Minibinder design against a bacterial ferredoxin

Target sequence: MARIIQNYEECIGCGTCAALCPKFWEMVEGEAKARPIGGKKDEETGEYELEVEESEIGCNQEAADACPVQIIQIR

Starting binder, 74 residues: SPKFKSPKELAAAFAEHPDIREEIIKKVVELKDKNPDDKEKAKKEFREYVDEKFKDAGSEEAKEIFIEIFERIL

In silico complex, binder last:
Amino acid sequence: MARIIQNYEECIGCGTCAALCPKFWEMVEGEAKARPIGGKKDEETGEYELEVEESEIGCNQEAADACPVQIIQIR
Amino acid sequence: SPKFKSPKELAAAFAEHPDIREEIIKKVVELKDKNPDDKEKAKKEFREYVDEKFKDAGSEEAKEIFIEIFERIL
């Protein structure tokens, strides 16, 4: 399993991750930010976290690499 | 000189042009899919598209931010 971690509070809402990786990323109405689909928000840190199979990391690597503020991590 | 924008300035540019942002995102994905082996052609077509979308918007700075950020997808 791989962990996709997003520092949601630092997201600028450019939409790059959702464009490159619409299977796993969506725009949040009203907040002008992106989040991982099906991810869980840690209320203490404000980060979103999603677990995926390592074989399904796929476009998440492109989304992380292209994020202009580099707030997406794959661990 | 390189254009570095703070996260706040980038967010403001994207928030001021939400309809253009959505159109540009769709276009850049389209161009990437159509031109997998010719990145320079995709970049040229992308810049032409962004220039057209911003011709009446009056913000050269926002246009350059959109080009700089989204061209990296190609």
């Amino acid at each position: 399993m791989a962990r996709i971690i997003q520092n949601y509070e630092e997201c600028i809402g450019c939409g790059t991750c959702a464009a490159l990786c619409p299977k796993f990323w969506e725009m949040v109405e009203g907040e002008a930010k992106a989040r991982p689909i099906g991810g869980k928000k840690d209320e203490e840190t404000g980060e979103y976290e999603l677990e995926v199979e390592e074989s399904e990391i796929g476009c998440n690597q492109e989304a992380a690499d292209a994020c202009p503020v580099q707030i997406i991590q794959i661990r | 000189s390189p254009k570095f924008k703070s996260p706040k300035e980038l967010a403001a540019a994207f928030a001021e042009h939400p309809d253009i942002r959505e159109e540009i995102i769709k276009k850049v994905v389209e161009l990437k899919d159509k031109n997998p082996d010719d990145k320079e052609k995709a970049k040229k077509e992308f810049r032409e598209y962004v220039d057209e979308k911003f011709k009446d918007a009056g913000s050269e700075e926002a246009k350059e931010i959109f080009i700089e950020i989204f061209e990296r997808i190609l």

The target was a bacterial ferredoxin. The site comprised loop residues Cys11 to Gly15, Glu31, Pro68, Val69 and Ile71, helical residues Glu10, Thr16, Ala19, Leu20, Glu62 and Ala66, and strand residues Met27, Ala32 and Lys33. All structures and binding effects here were computed, not measured. Each trial was compared with the parent, the best design up to that point.

Trial 1. Changing binder Ile25 to Thr in helix 2 and Phe70 to Met in helix 4 gave a poorer predicted binder. Neither the starting design nor this variant could be placed reliably on the target, so contacts offered no explanation.

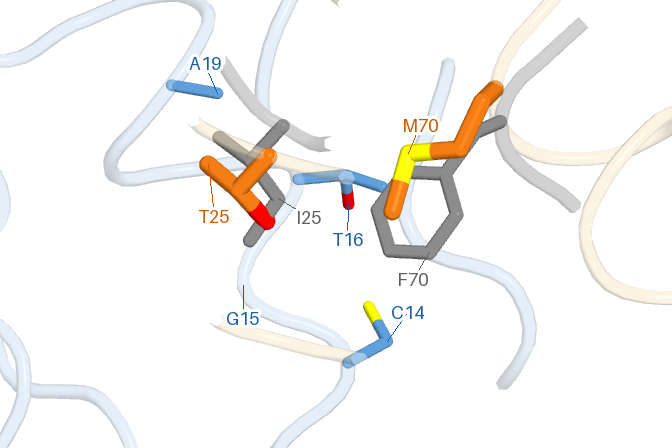
Ile25 to Thr and Phe70 to Met near target Cys14, Gly15, Thr16 and Ala19, with old side chains gray, new ones orange and target residues blue. These views use one predicted model apiece and draw its polar contacts as dashes; the text counts only contacts that most of the models share.

Trial 2. Arg21 to Leu, in helix 2, left computed binding about the same. Trading a charged side chain for a hydrophobic one did not settle the binder's placement, and the change was not kept.

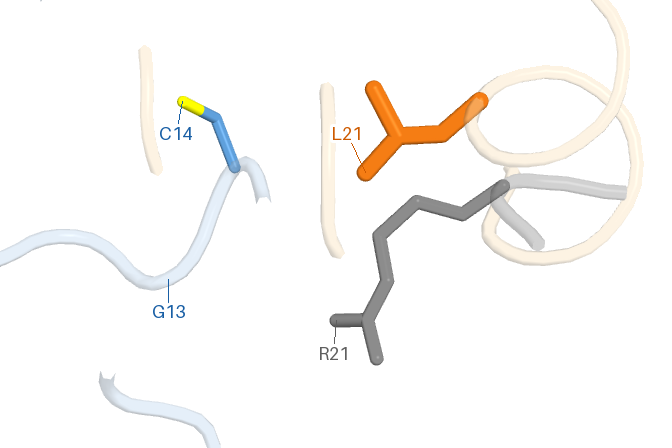
Arg21 to Leu beside target Gly13 and Cys14.

Trial 3. With Phe14 to Met in helix 1 and Ile73 to Tyr in helix 4, the design underperformed in silico. Removing one aromatic ring and adding another left the binding mode unresolved.

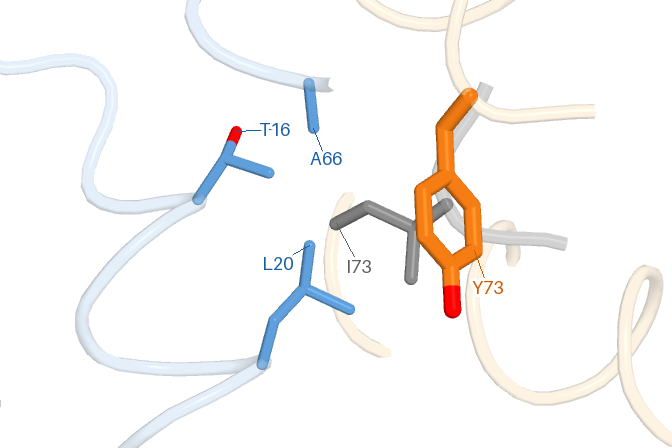
Ile73 to Tyr near target Thr16, Leu20 and Ala66.

Trial 4. Ile25 to Phe and Phe70 to Arg were together expected to reduce affinity. They added bulk to helix 2 and charge to helix 4, but yielded no dependable complex to interpret.

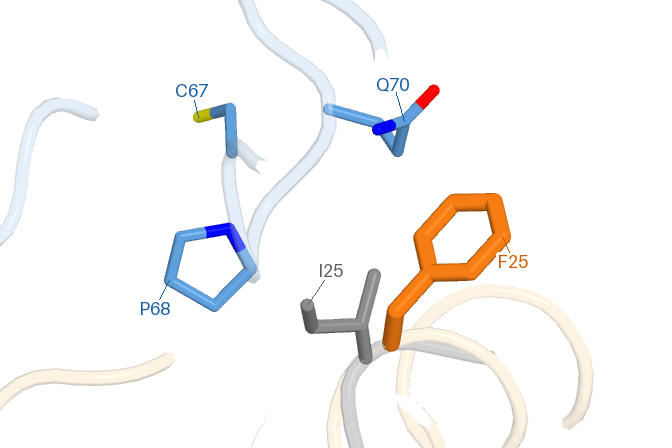
Ile25 to Phe near target Cys67, Pro68 and Gln70, with the parent overlaid on the variant's pose.

Trial 5. Phe14 to Leu, Arg21 to Lys and, further along helix 2, Val29 to Glu were combined, and computed binding went down. The binder's position stayed uncertain, and no single change could be blamed.

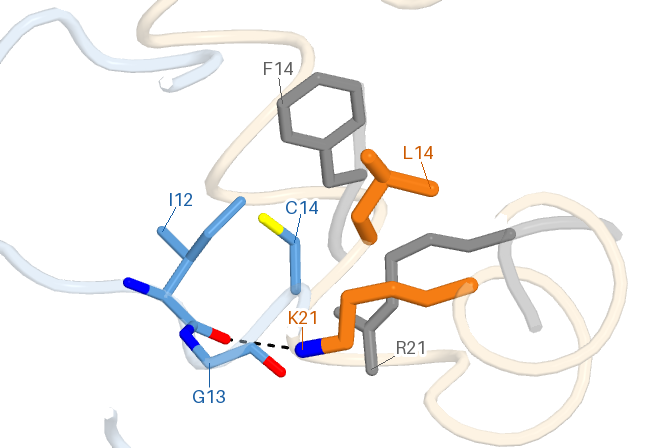
Arg21 to Lys and Phe14 to Leu near target Ile12, Gly13 and Cys14, with the parent overlaid on the variant's pose.

Trial 6. A variant with Pro7 to Ile in helix 1 and Ile69 to Ser in helix 4 was predicted to bind more weakly. There were again no trustworthy contacts to show why.

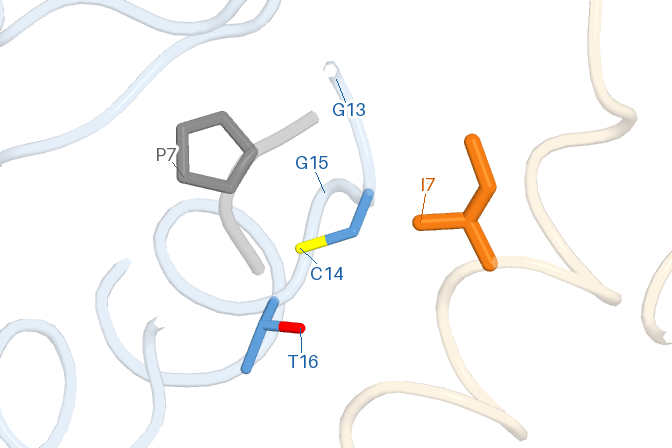
Pro7 to Ile near target Gly13 to Thr16, with the parent overlaid on the variant's pose.

Trial 7. Leu10 to Gln, in helix 1, with Arg21 to Asp made a poorer predicted binder. The added polarity and reversed charge brought no clear placement, and the starting design remained the parent.

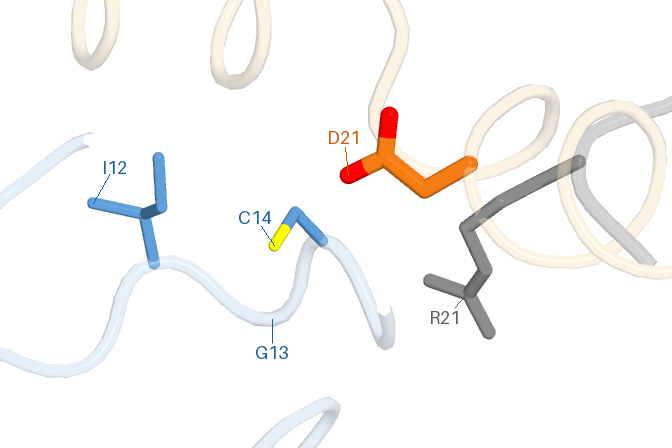
Arg21 to Asp beside target Ile12, Gly13 and Cys14.

Trial 8. With Pro7 to Arg and Ala11 to Tyr, both in helix 1, the design was predicted to bind more tightly. For the first time it sat in a well-defined position. Binder Arg7 formed a salt bridge with target Glu10, lay against Glu10, Ile12 and Val69, and hydrogen-bonded to the Val69 backbone. Binder Tyr11 rested on target Ile12, Ala32 and Lys33 and hydrogen-bonded to the Glu31 backbone. Both side chains offer nonpolar surface and a polar tip, which probably let them cover Ile12 while reaching the polar groups around it. Both changes were kept, their separate shares unknown.

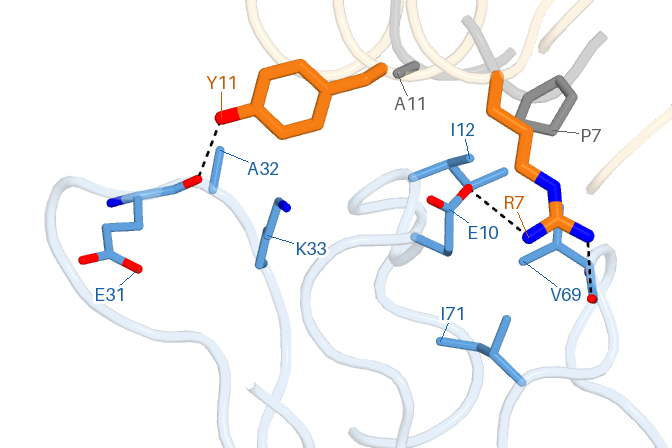
Pro7 to Arg and Ala11 to Tyr among target Glu10, Ile12, Glu31, Ala32, Lys33 and Val69.

Trial 9. Leu10 to Met and Val29 to Thr lowered computed binding. In the parent, Leu10 had leaned on target Ile12, and Val29 had just grazed target Ala19 and Leu20. The variant lost its defined placement, perhaps because flexible methionine or polar threonine suited these nonpolar spots less well.

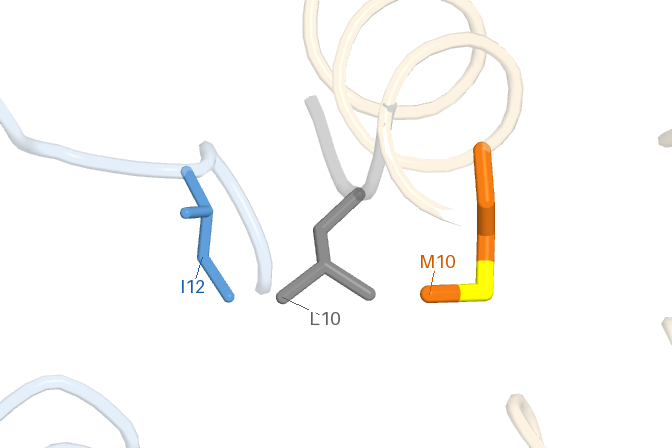
Leu10 to Met beside target Ile12, with the variant overlaid on the parent's pose.

Trial 10. Tyr11 to Arg with Phe70 to His outperformed the parent in silico. Arg11 stayed against target Ile12 and Lys33 and hydrogen-bonded to the backbone of Glu31 and Ala32, although its positive charge lay near that of Lys33. Where Phe70 had rested on target Cys14, His70 hydrogen-bonded to that residue's backbone, which a phenyl ring cannot do. Binder Ile69 now met Cys14, and binder Arg72 moved its backbone hydrogen bond from target Pro68 to Ala66. Packing was lost between binder Arg7 and target Glu10, and between binder Ile73 and target Thr16. The new hydrogen bonds may have outweighed these costs, and both changes were carried forward.

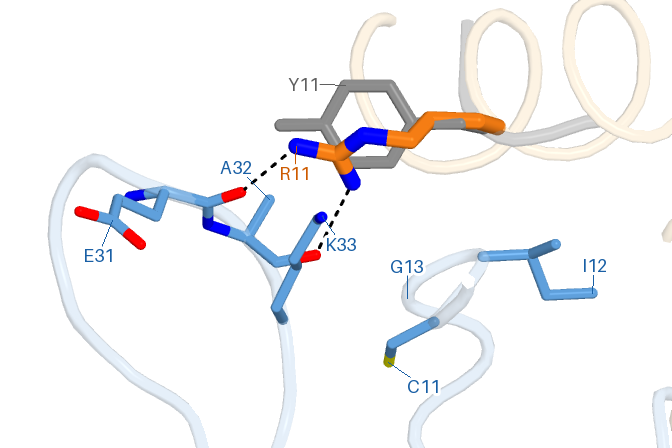
Tyr11 to Arg among target Cys11, Ile12, Glu31, Ala32 and Lys33.

Trial 11. Glu23 to Ala, in helix 2, was expected to enhance affinity and was kept. Neither side chain touched the target consistently, so direct contacts did not explain the gain. Removing negative charge may have eased long-range repulsion from this acidic target.

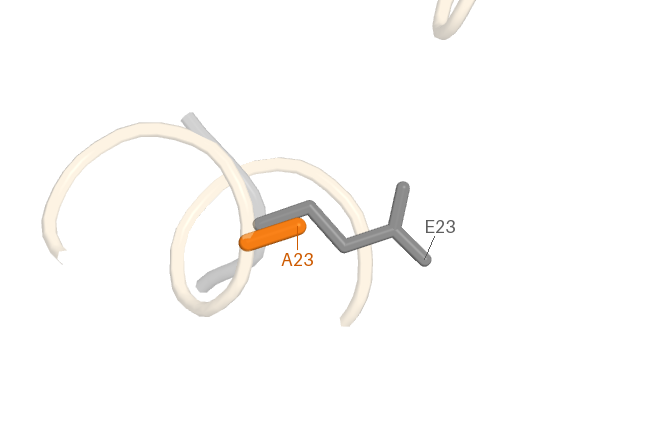
Glu23 to Ala, with no target residue close enough to draw.

Trial 12. Arg11 to Tyr, Phe14 to Lys and Ile25 to Tyr produced a far poorer predicted binder. In the parent, Arg11 still lay against target Ile12 and Lys33 but now hydrogen-bonded to the backbone of Glu9 and Cys11. Binder Phe14 covered target Ile12, Gly13 and Cys14, and binder Ile25 fitted against target Gly15 and Ala19. The variant could not be placed reliably. Charge at 14 or bulk at 25 may have disrupted this close fit, and losing Arg11 may also have contributed.

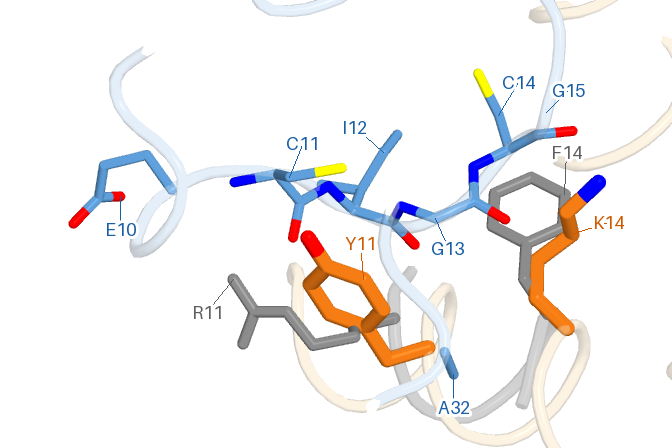
Arg11 to Tyr and Phe14 to Lys near target Glu10 to Gly15 and Ala32, with the variant overlaid on the parent's pose.

Trial 13. After Phe14 to Arg and, in helix 2, Lys32 to Ile, computed binding went down sharply. The parent had the Phe14 ring on the target loop and a salt bridge from binder Lys32 to target Glu62, whereas the variant had no settled binding mode. As in trial 12, a charged chain probably substituted poorly for a flat ring, though removal of the salt bridge could also explain the drop.

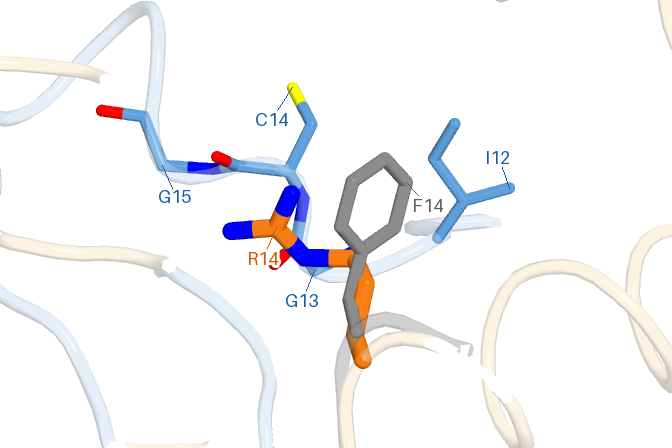
Phe14 to Arg near target Ile12 to Gly15, with the variant overlaid on the parent's pose.

Trial 14. With Arg11 to Tyr alone, the design was predicted to bind far more weakly. Tyr11 kept contact with target Ile12 but lost arginine's packing against Lys33 and its hydrogen bonds to the Glu9 and Cys11 backbone. Binder Arg7 also came away from target Ile12, and binder Phe14 from target Gly13, while binder Ile73 regained target Thr16. Helix 1 appeared to seat less well, and the parent stood.

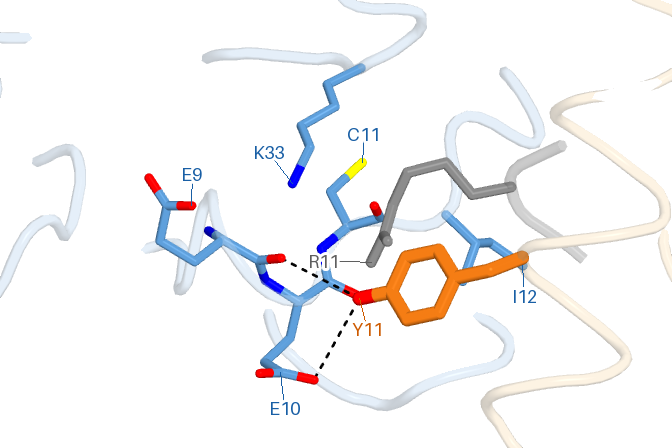
Arg11 to Tyr near target Glu9, Glu10, Cys11, Ile12 and Lys33.

Trial 15. Arg11 to Tyr, joined by Ala13 to Val in helix 1 and Lys63 to Arg in helix 4, gave a better predicted binder. Here Tyr11 nestled against target Ile12, Glu31, Ala32 and Lys33 and hydrogen-bonded to the Glu31 backbone, without putting a positive charge beside Lys33. Binder Lys32 also gained contact with target Leu20. Positions 13 and 63 made no lasting target contact before or after, yet the contrast with trial 14 showed that one or both mattered, possibly by adjusting how the helices sat. All three changes were kept.

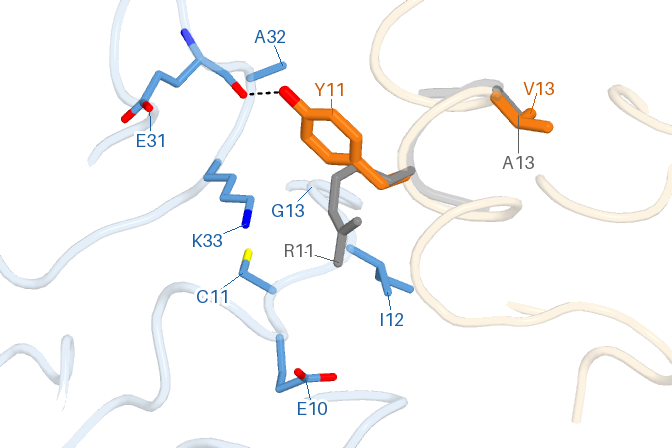
Arg11 to Tyr and Ala13 to Val, shown with target Ile12, Glu31, Ala32 and Lys33.

Trial 16. Arg7 to Pro with Tyr11 to Arg underperformed in silico by a wide margin. Pro7 only brushed target Glu10 and Ile12, giving up the Glu10 salt bridge and the Val69 hydrogen bond. Arg11 lay against target Cys11, Ile12 and the like-charged Lys33, and hydrogen-bonded to the backbone of Cys11 in place of Glu31. Since arginine at 11 had served earlier parents, the loss of Arg7 seemed the likelier cause, though it was not tested alone.

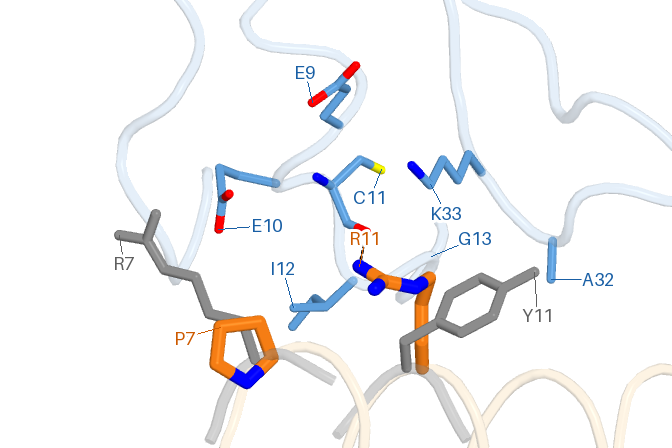
Arg7 to Pro and Tyr11 to Arg near target Glu10, Cys11, Ile12 and Lys33.

The best design came from trial 15. It was a far better predicted binder than the start, had a confidently modelled interface, and carried Pro7 to Arg, Ala11 to Tyr, Ala13 to Val, Glu23 to Ala, Lys63 to Arg and Phe70 to His.

Final sequence: SPKFKSRKELYAVFAEHPDIREAIIKKVVELKDKNPDDKEKAKKEFREYVDEKFKDAGSEEAREIFIEIHERIL

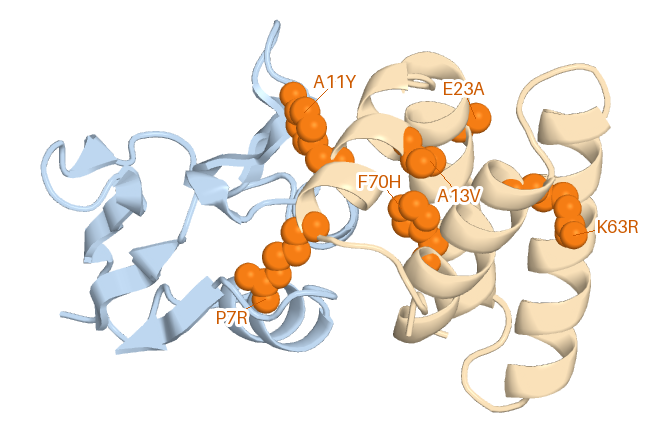
The final complex, with the target pale blue, the binder pale orange and side chains that differ from the start as orange spheres.

The predictions favored a binder whose helix 1 surrounded target Ile12: arginine at 7 to reach target Glu10 and the Val69 backbone, leucine at 10, and phenylalanine at 14 over the Ile12 to Cys14 loop. Position 11 called for a large side chain able to both pack and hydrogen-bond to backbone, with tyrosine or arginine preferred depending on the rest of the binder.

On helix 2, the favored design set Arg21 against target Cys14 and Met27, nonpolar Ile25 and Val29 against target Ala19, and Lys32 opposite target Glu62. On helix 4, His70 hydrogen-bonded to the target Cys14 backbone, Ile69 and Arg72 covered target Pro68, and Ile73 met target Leu20. Away from the interface, alanine was preferred to glutamate at 23. The predictions argued against proline at 7, positive charge at 14, polar or aromatic replacements at 25, polar ones at 29 and loss of the lysine at 32, although each of these warnings came from changes made in combination.